The target is a kinase/pyrophosphorylase from Pseudomonadota, possibly a single domain of the full protein. Its binding site is an exposed β-strand edge, together with the neighbouring helices and loops.

Target sequence: MTRPLSYFHLHLISDATGETLLAAGRAAAAQYANARAIEHIYPLIRTEKQLRKVLEGIDAEPGIVLYTIVDQKLAAIIDESCAEMGVPSVSVLEPVLNTFQSYLGAPAPRRAR

The starting design is a 74-residue minibinder: SEDDDEDYTLELIFEDDDGNITRITLLYDNLKESGKSVKELYEYAEKIMREIARYLRRRGLKIRRFVIELRPSR

Predicted complex (target, then binder):
Amino acid sequence: MTRPLSYFHLHLISDATGETLLAAGRAAAAQYANARAIEHIYPLIRTEKQLRKVLEGIDAEPGIVLYTIVDQKLAAIIDESCAEMGVPSVSVLEPVLNTFQSYLGAPAPRRAR
Amino acid sequence: SEDDDEDYTLELIFEDDDGNITRITLLYDNLKESGKSVKELYEYAEKIMREIARYLRRRGLKIRRFVIELRPSR
Repeated sequence: MTRPLSYFHLHLISDATGETLLAAGRAAAAQYANARAIEHIYPLIRTEKQLRKVLEGIDAEPGIVLYTIVDQKLAAIIDESCAEMGVPSVSVLEPVLNTFQSYLGAPAPRRAR
Repeated sequence: SEDDDEDYTLELIFEDDDGNITRITLLYDNLKESGKSVKELYEYAEKIMREIARYLRRRGLKIRRFVIELRPSR
């Protein structure tokens, strides 16, 4: 029994170069042999204006959204907008930051630099 | 003057040997607010392209095709 290869959009939103996020996305996608990602990388997203333009692109080509955004206001906008569009969004960075915060007893970071 | 008030989007589209299609979208504030020229946008895109190509080369993948397009956002 053979299934055709399927394509899906993978949107990668980074407040830096996005290289690490691309590597993580490819590692995850490689676990699913019958699907191939069309990868969309949005580096250096640091303002709400920039993010709104990205979200327009995601709405036009719905798919999985992964992000590495330290700014909590921007992260909330991503999650809220993706939920409204009916697309899944995941912070790759937040669970790691939460672990650091818990271990070090420090407040969450405010913005990427 | 109208061009000075528009944001710019630079898209880099390439396909590797495995058939993966990757689009990199750089969003840029309008030129007078950012202080950057169109030439600087292309220079920055070239730097990002070089970093992505280096990453793919370390994985044994080659770029088969890419497209650079600069257009107003909106």

All structures and outcomes here come from computational prediction, and none has been tested experimentally.

At the start, the binder's second strand pairs with the target through backbone hydrogen bonds, from Ile21, Arg23 and Thr25 to target Glu39 and Ile41. The binder's first helix lies against target Glu19, Leu22 and Ala23. Each design is compared with the parent sequence, meaning the best one so far.

With N30T, the binder is predicted to hold the target less firmly. Binder Asn30 sits in a loop and has no stable target contact, yet the threonine design cannot be placed on the target with confidence. The contacts do not explain this.

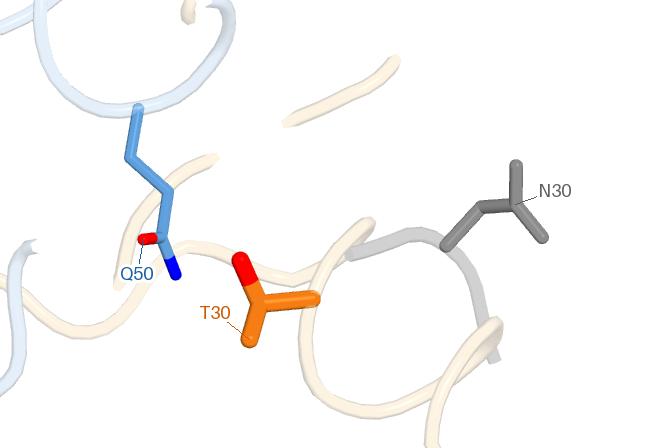
N30T laid onto the parent's pose near target Gln50, with the old side chain gray, the new one orange and target residues blue. The close-ups each come from a single predicted structure, whose polar contacts are dashed; a bond that most other predictions lack is treated as absent in the text.

With R23K and Y55F, predicted binding holds steady. On the binder's pairing strand, Lys23 keeps the backbone hydrogen bonds but loses arginine's salt bridge to target Glu61 and its contact with His40. On the helix, Phe55 still meets target Ala23 but leaves Glu19. The mutations may each matter little or may offset one another, and the parent sequence stays.

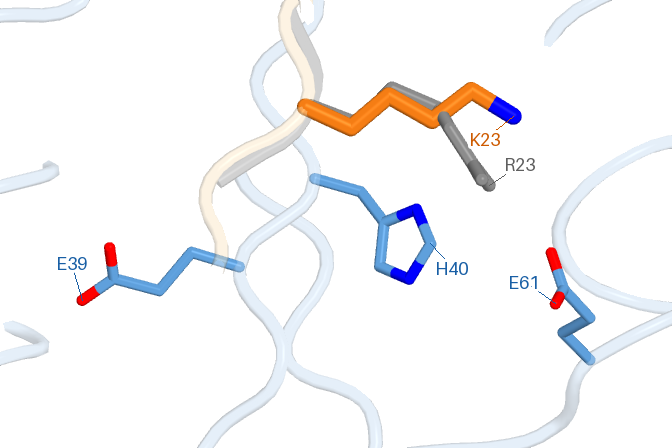
R23K with target Glu39, His40 and Glu61.

With T22I and L61W, the modelled binder appears to bind less tightly. Binder Thr22 hydrogen-bonds to target Arg26 and Glu39. Isoleucine adds contact with target Leu22 but has no hydroxyl to make those bonds, a plausible cost between charged side chains. In a binder loop, Trp61 rests against target Arg26, which Leu61 only grazed, and binder Tyr55 gains a hydrogen bond to the Glu19 backbone. These additions bring no net benefit.

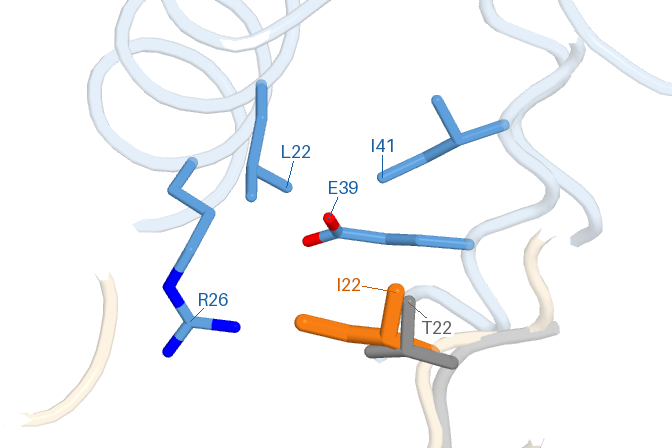
T22I with target Leu22, Arg26, Glu39 and Ile41.

With T25W and L61Y, the binder is expected to grip the target less firmly. Binder Trp25 keeps the strand pairing and the contact with target Tyr42, and adds packing and a hydrogen bond with His40. Binder Tyr61 leans on target Arg26, and Tyr55 again bonds to the Glu19 backbone. However, binder Leu27 loses target Lys53, so the larger rings may shift how the binder sits.

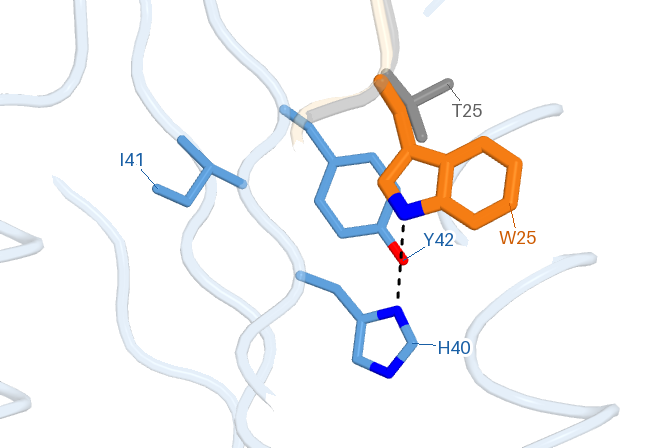
T25W with target His40, Ile41 and Tyr42.

With T22H, predicted binding weakens, and no reliable placement of the binder emerges. Binder Thr22 fits against target Glu39 and Ile41 while bonding to Arg26 and Glu39. Histidine is polar too, but its ring is probably the wrong size and shape for this spot. Together with the isoleucine design, this suggests a preference for a compact hydroxyl side chain.

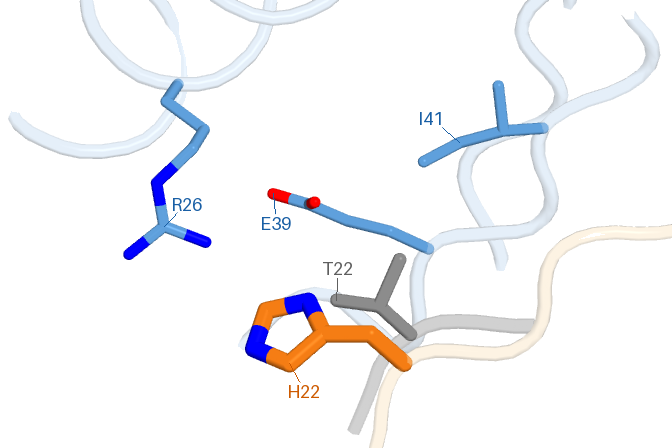
T22H with target Arg26, Glu39 and Ile41.

With I52M, the binder appears in the prediction to bind more tightly. In the binder's helix, Ile52 lay against target Leu22, whereas Met52 only brushes Arg26. Direct contact therefore does not explain the gain, though the flexible, unbranched methionine may let the helix settle differently. Binder Tyr55 now lies against target Arg26 and hydrogen-bonds to it. This design becomes the parent sequence.

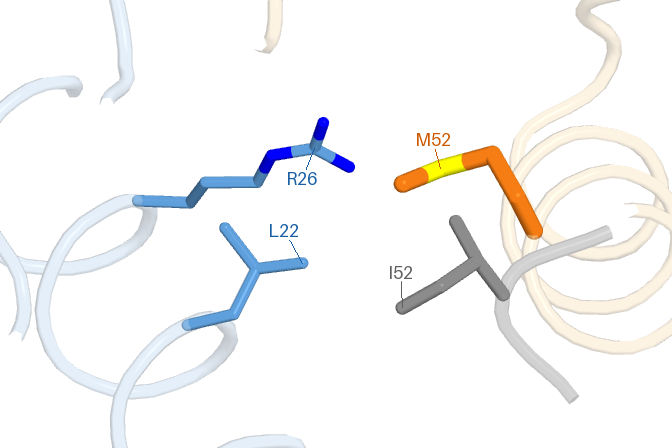
I52M with target Leu22 and Arg26.

With L26I and Y55F, the binder is predicted to hold the target much more firmly. Binder Ile26 touches target Pro43 as leucine did, and its β-branched shape generally suits a strand. Phe55 gives up tyrosine's hydrogen bond to target Arg26 and nestles against Leu22, Ala23 and Arg26, a patch whose nonpolar parts suit a plain aromatic ring. Binder Asp16 regains a salt bridge to Arg26 that the I52M design lacked, while Asn20 loses a hydrogen bond to target Arg36. The gain cannot be assigned to either mutation alone, and both join I52M in the parent sequence.

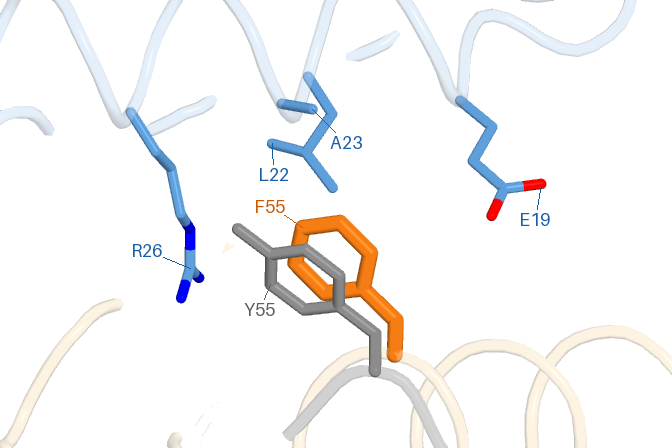
Y55F with target Glu19, Leu22, Ala23 and Arg26.

With L27F and R59Q, computed binding weakens sharply. On the pairing strand, binder Phe27 keeps the backbone hydrogen bond to target Gln50, but its side chain meets Lys53 and Val54 where leucine met Gln50 and Lys53. In the helix, Gln59 loses arginine's faint contact with target Ala23. Binder Asn20 picks up target Arg36, but Phe55 loses Ala23 and Arg26, suggesting a less well seated helix.

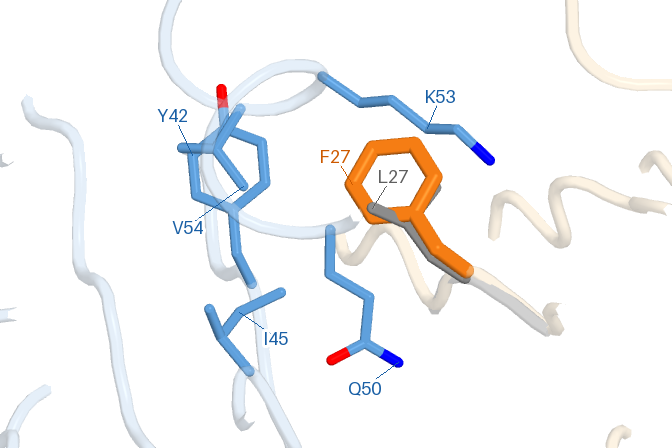
L27F with target Tyr42, Ile45, Gln50, Lys53 and Val54.

With L56S and R59Q, the modelled binder appears to bind far less tightly. Binder Leu56 and Arg59 only skim target Arg26 and Ala23, respectively, and neither replacement keeps a lasting contact. The salt bridge from binder Asp16 to Arg26 also disappears. Serine is small, polar and a poorer helix former than leucine, so lost support within the binder may contribute.

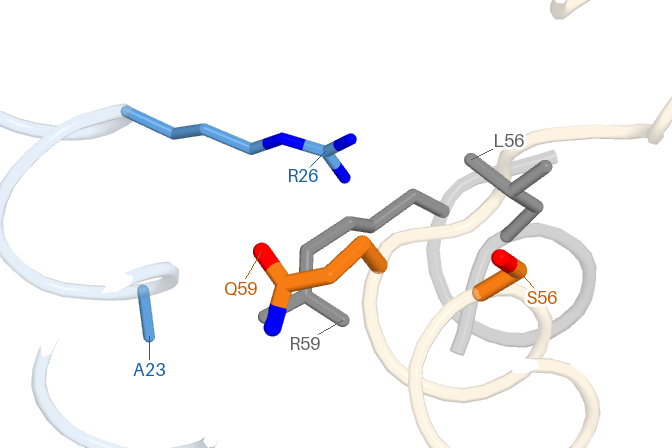
R59Q and L56S with target Ala23 and Arg26.

With R23K alone, the binder is expected to hold the target less firmly. Binder Lys23 again preserves the strand pairing but loses target His40 and Glu61, although Asn20 gains a hydrogen bond to Arg36. Arginine's longer reach and flat guanidinium group probably serve this pair better than charge alone. The earlier neutral result came from a different parent and included Y55F, which may have masked the cost.

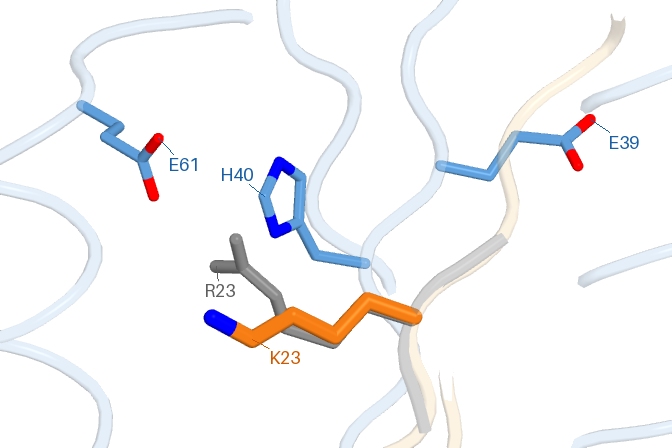
R23K with target Glu39, His40 and Glu61.

With R23K and L27F, predicted binding drops steeply. Binder Lys23 gives up the same contacts, while Phe27 reaches target Ile45, Lys53 and Val54. Elsewhere, binder Asp16 loses target Arg26, and Phe55 loses Leu22 and Ala23. The fall is larger than with R23K alone, which suggests that the ring at position 27 gains local contact at the expense of the overall fit.

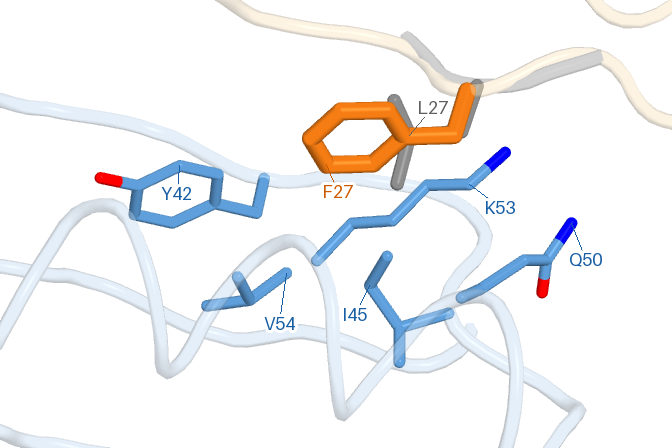
L27F with target Tyr42, Ile45, Gln50, Lys53 and Val54.

With I26F and L56S, the binder appears in the prediction to bind less tightly. Binder Phe26 extends the contact with target Pro43 to Leu44, while Ser56 no longer reaches Arg26. Binder Asn20 and Asp29 gain hydrogen bonds to target Arg36 and Thr47, respectively. Yet Asp16 again loses Arg26, and Phe55 loses Leu22 and Ala23, so the new contacts seem a poor exchange.

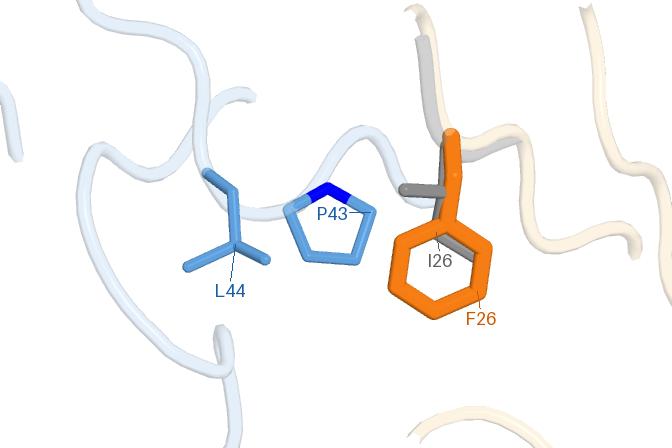
I26F with target Pro43 and Leu44.

With R23K and L61V, the binder's predicted hold on the target is much weaker. Binder Lys23 keeps contact with target His40 this time but still lacks the Glu61 salt bridge. Binder Val61, like leucine, only grazes target Arg26. The bonds from binder Asp16 to Arg26 and from the Leu27 backbone to Gln50 both go, pointing to a disturbance beyond the mutated sites.

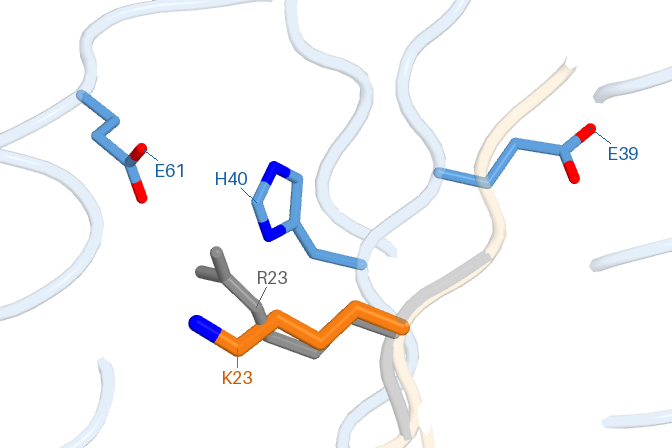
R23K with target Glu39, His40 and Glu61.

With D7Q and T25F, computed binding weakens greatly. In a binder loop, neutral Gln7 cannot keep aspartate's salt bridge to target Lys49, and binder Asp29 loses contact with that lysine too. Binder Phe25 adds target His40 to its Tyr42 contact, but the Asp16 bridge to Arg26 and the Leu27 bond to Gln50 are lost. The missing charge, the bulkier ring or both could be responsible.

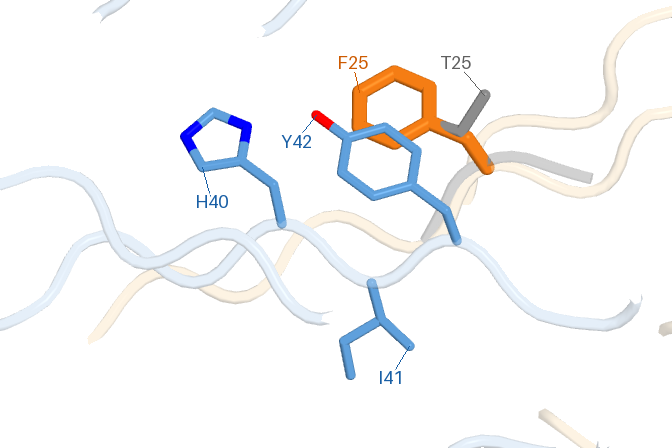
T25F with target His40, Ile41 and Tyr42.

With L61V alone, the modelled binder appears to bind much less tightly. The marginal contact with target Arg26 persists, but binder Phe55 loses Arg26 and Leu27 loses its backbone bond to Gln50. Leucine at this loop position may help hold the binder in shape. This mutation could also account for much of the loss seen when it is paired with R23K.

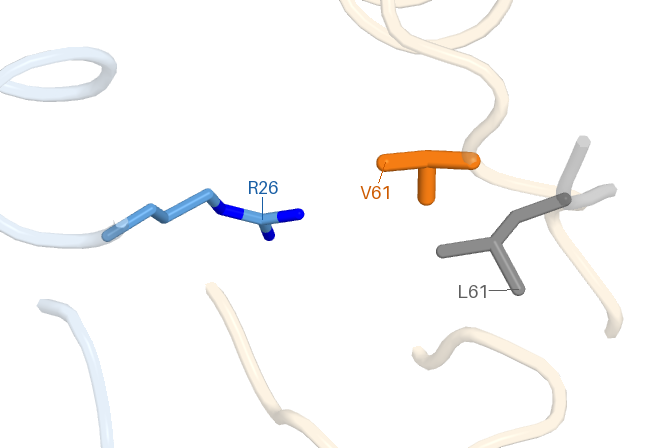
L61V with target Arg26.

With R50E and R74Q, the binder is predicted to hold the target far less firmly. Binder position 50, in the helix, has no stable target contact before or after, and the terminal Arg74 has only a glancing one with target Lys53, which glutamine loses. The contacts do not explain so large a change, though both mutations make the binder more negative and could alter its internal or long-range electrostatics.

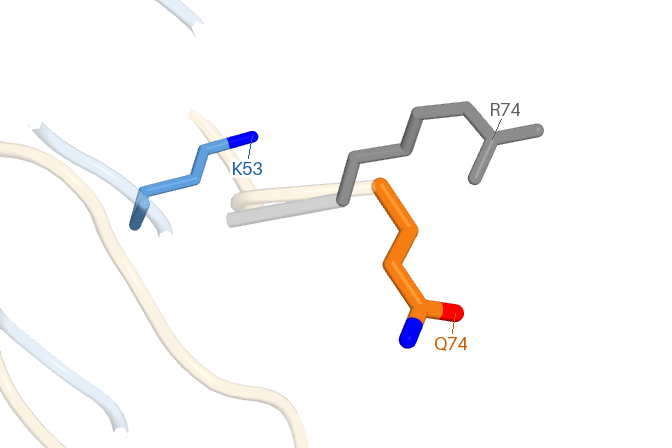
R74Q with target Lys53.

The best design overall carries L26I, I52M and Y55F. It has a confidently modelled interface and is predicted to bind far better than the starting design.

Final sequence: SEDDDEDYTLELIFEDDDGNITRITILYDNLKESGKSVKELYEYAEKIMREMARFLRRRGLKIRRFVIELRPSR

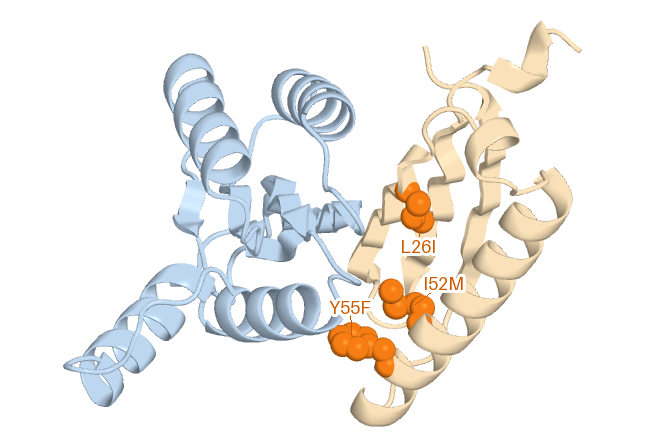
The whole final complex, with the target pale blue, the binder pale orange and the side chains that differ from the start as orange spheres.

Against this target, the predictions favor a binder strand that pairs with target Glu39 and Ile41 and presents well-fitted side chains. Binder position 22 suits a small hydroxyl residue, threonine, that bonds to Arg26 and Glu39, and position 23 suits an arginine that reaches His40 and Glu61. Binder Ile21, Ile24, Ile26 and Leu27 supply aliphatic contact with target Ile38, Ile41, Pro43, Gln50 and Lys53, while Thr25 meets Tyr42. On the helix, the favored combination has methionine at 52 and phenylalanine at 55, with the ring against target Leu22, Ala23 and Arg26. Complementary charges complete the interface, joining binder Asp7 to Lys49, Asp16 to Arg26 and Arg58 to Glu19.

The predictions argue against histidine at binder position 22, lysine at 23 and valine at 61. Designs with aromatic rings at 25, 26 or 27 also fare worse despite added local contacts, as do those that replace Leu56 or remove Arg50, Arg59 or Arg74, although each of these changes is seen only alongside another mutation. Even residues with little target contact are worth preserving, since they may support the shape that lets strand and helix engage together.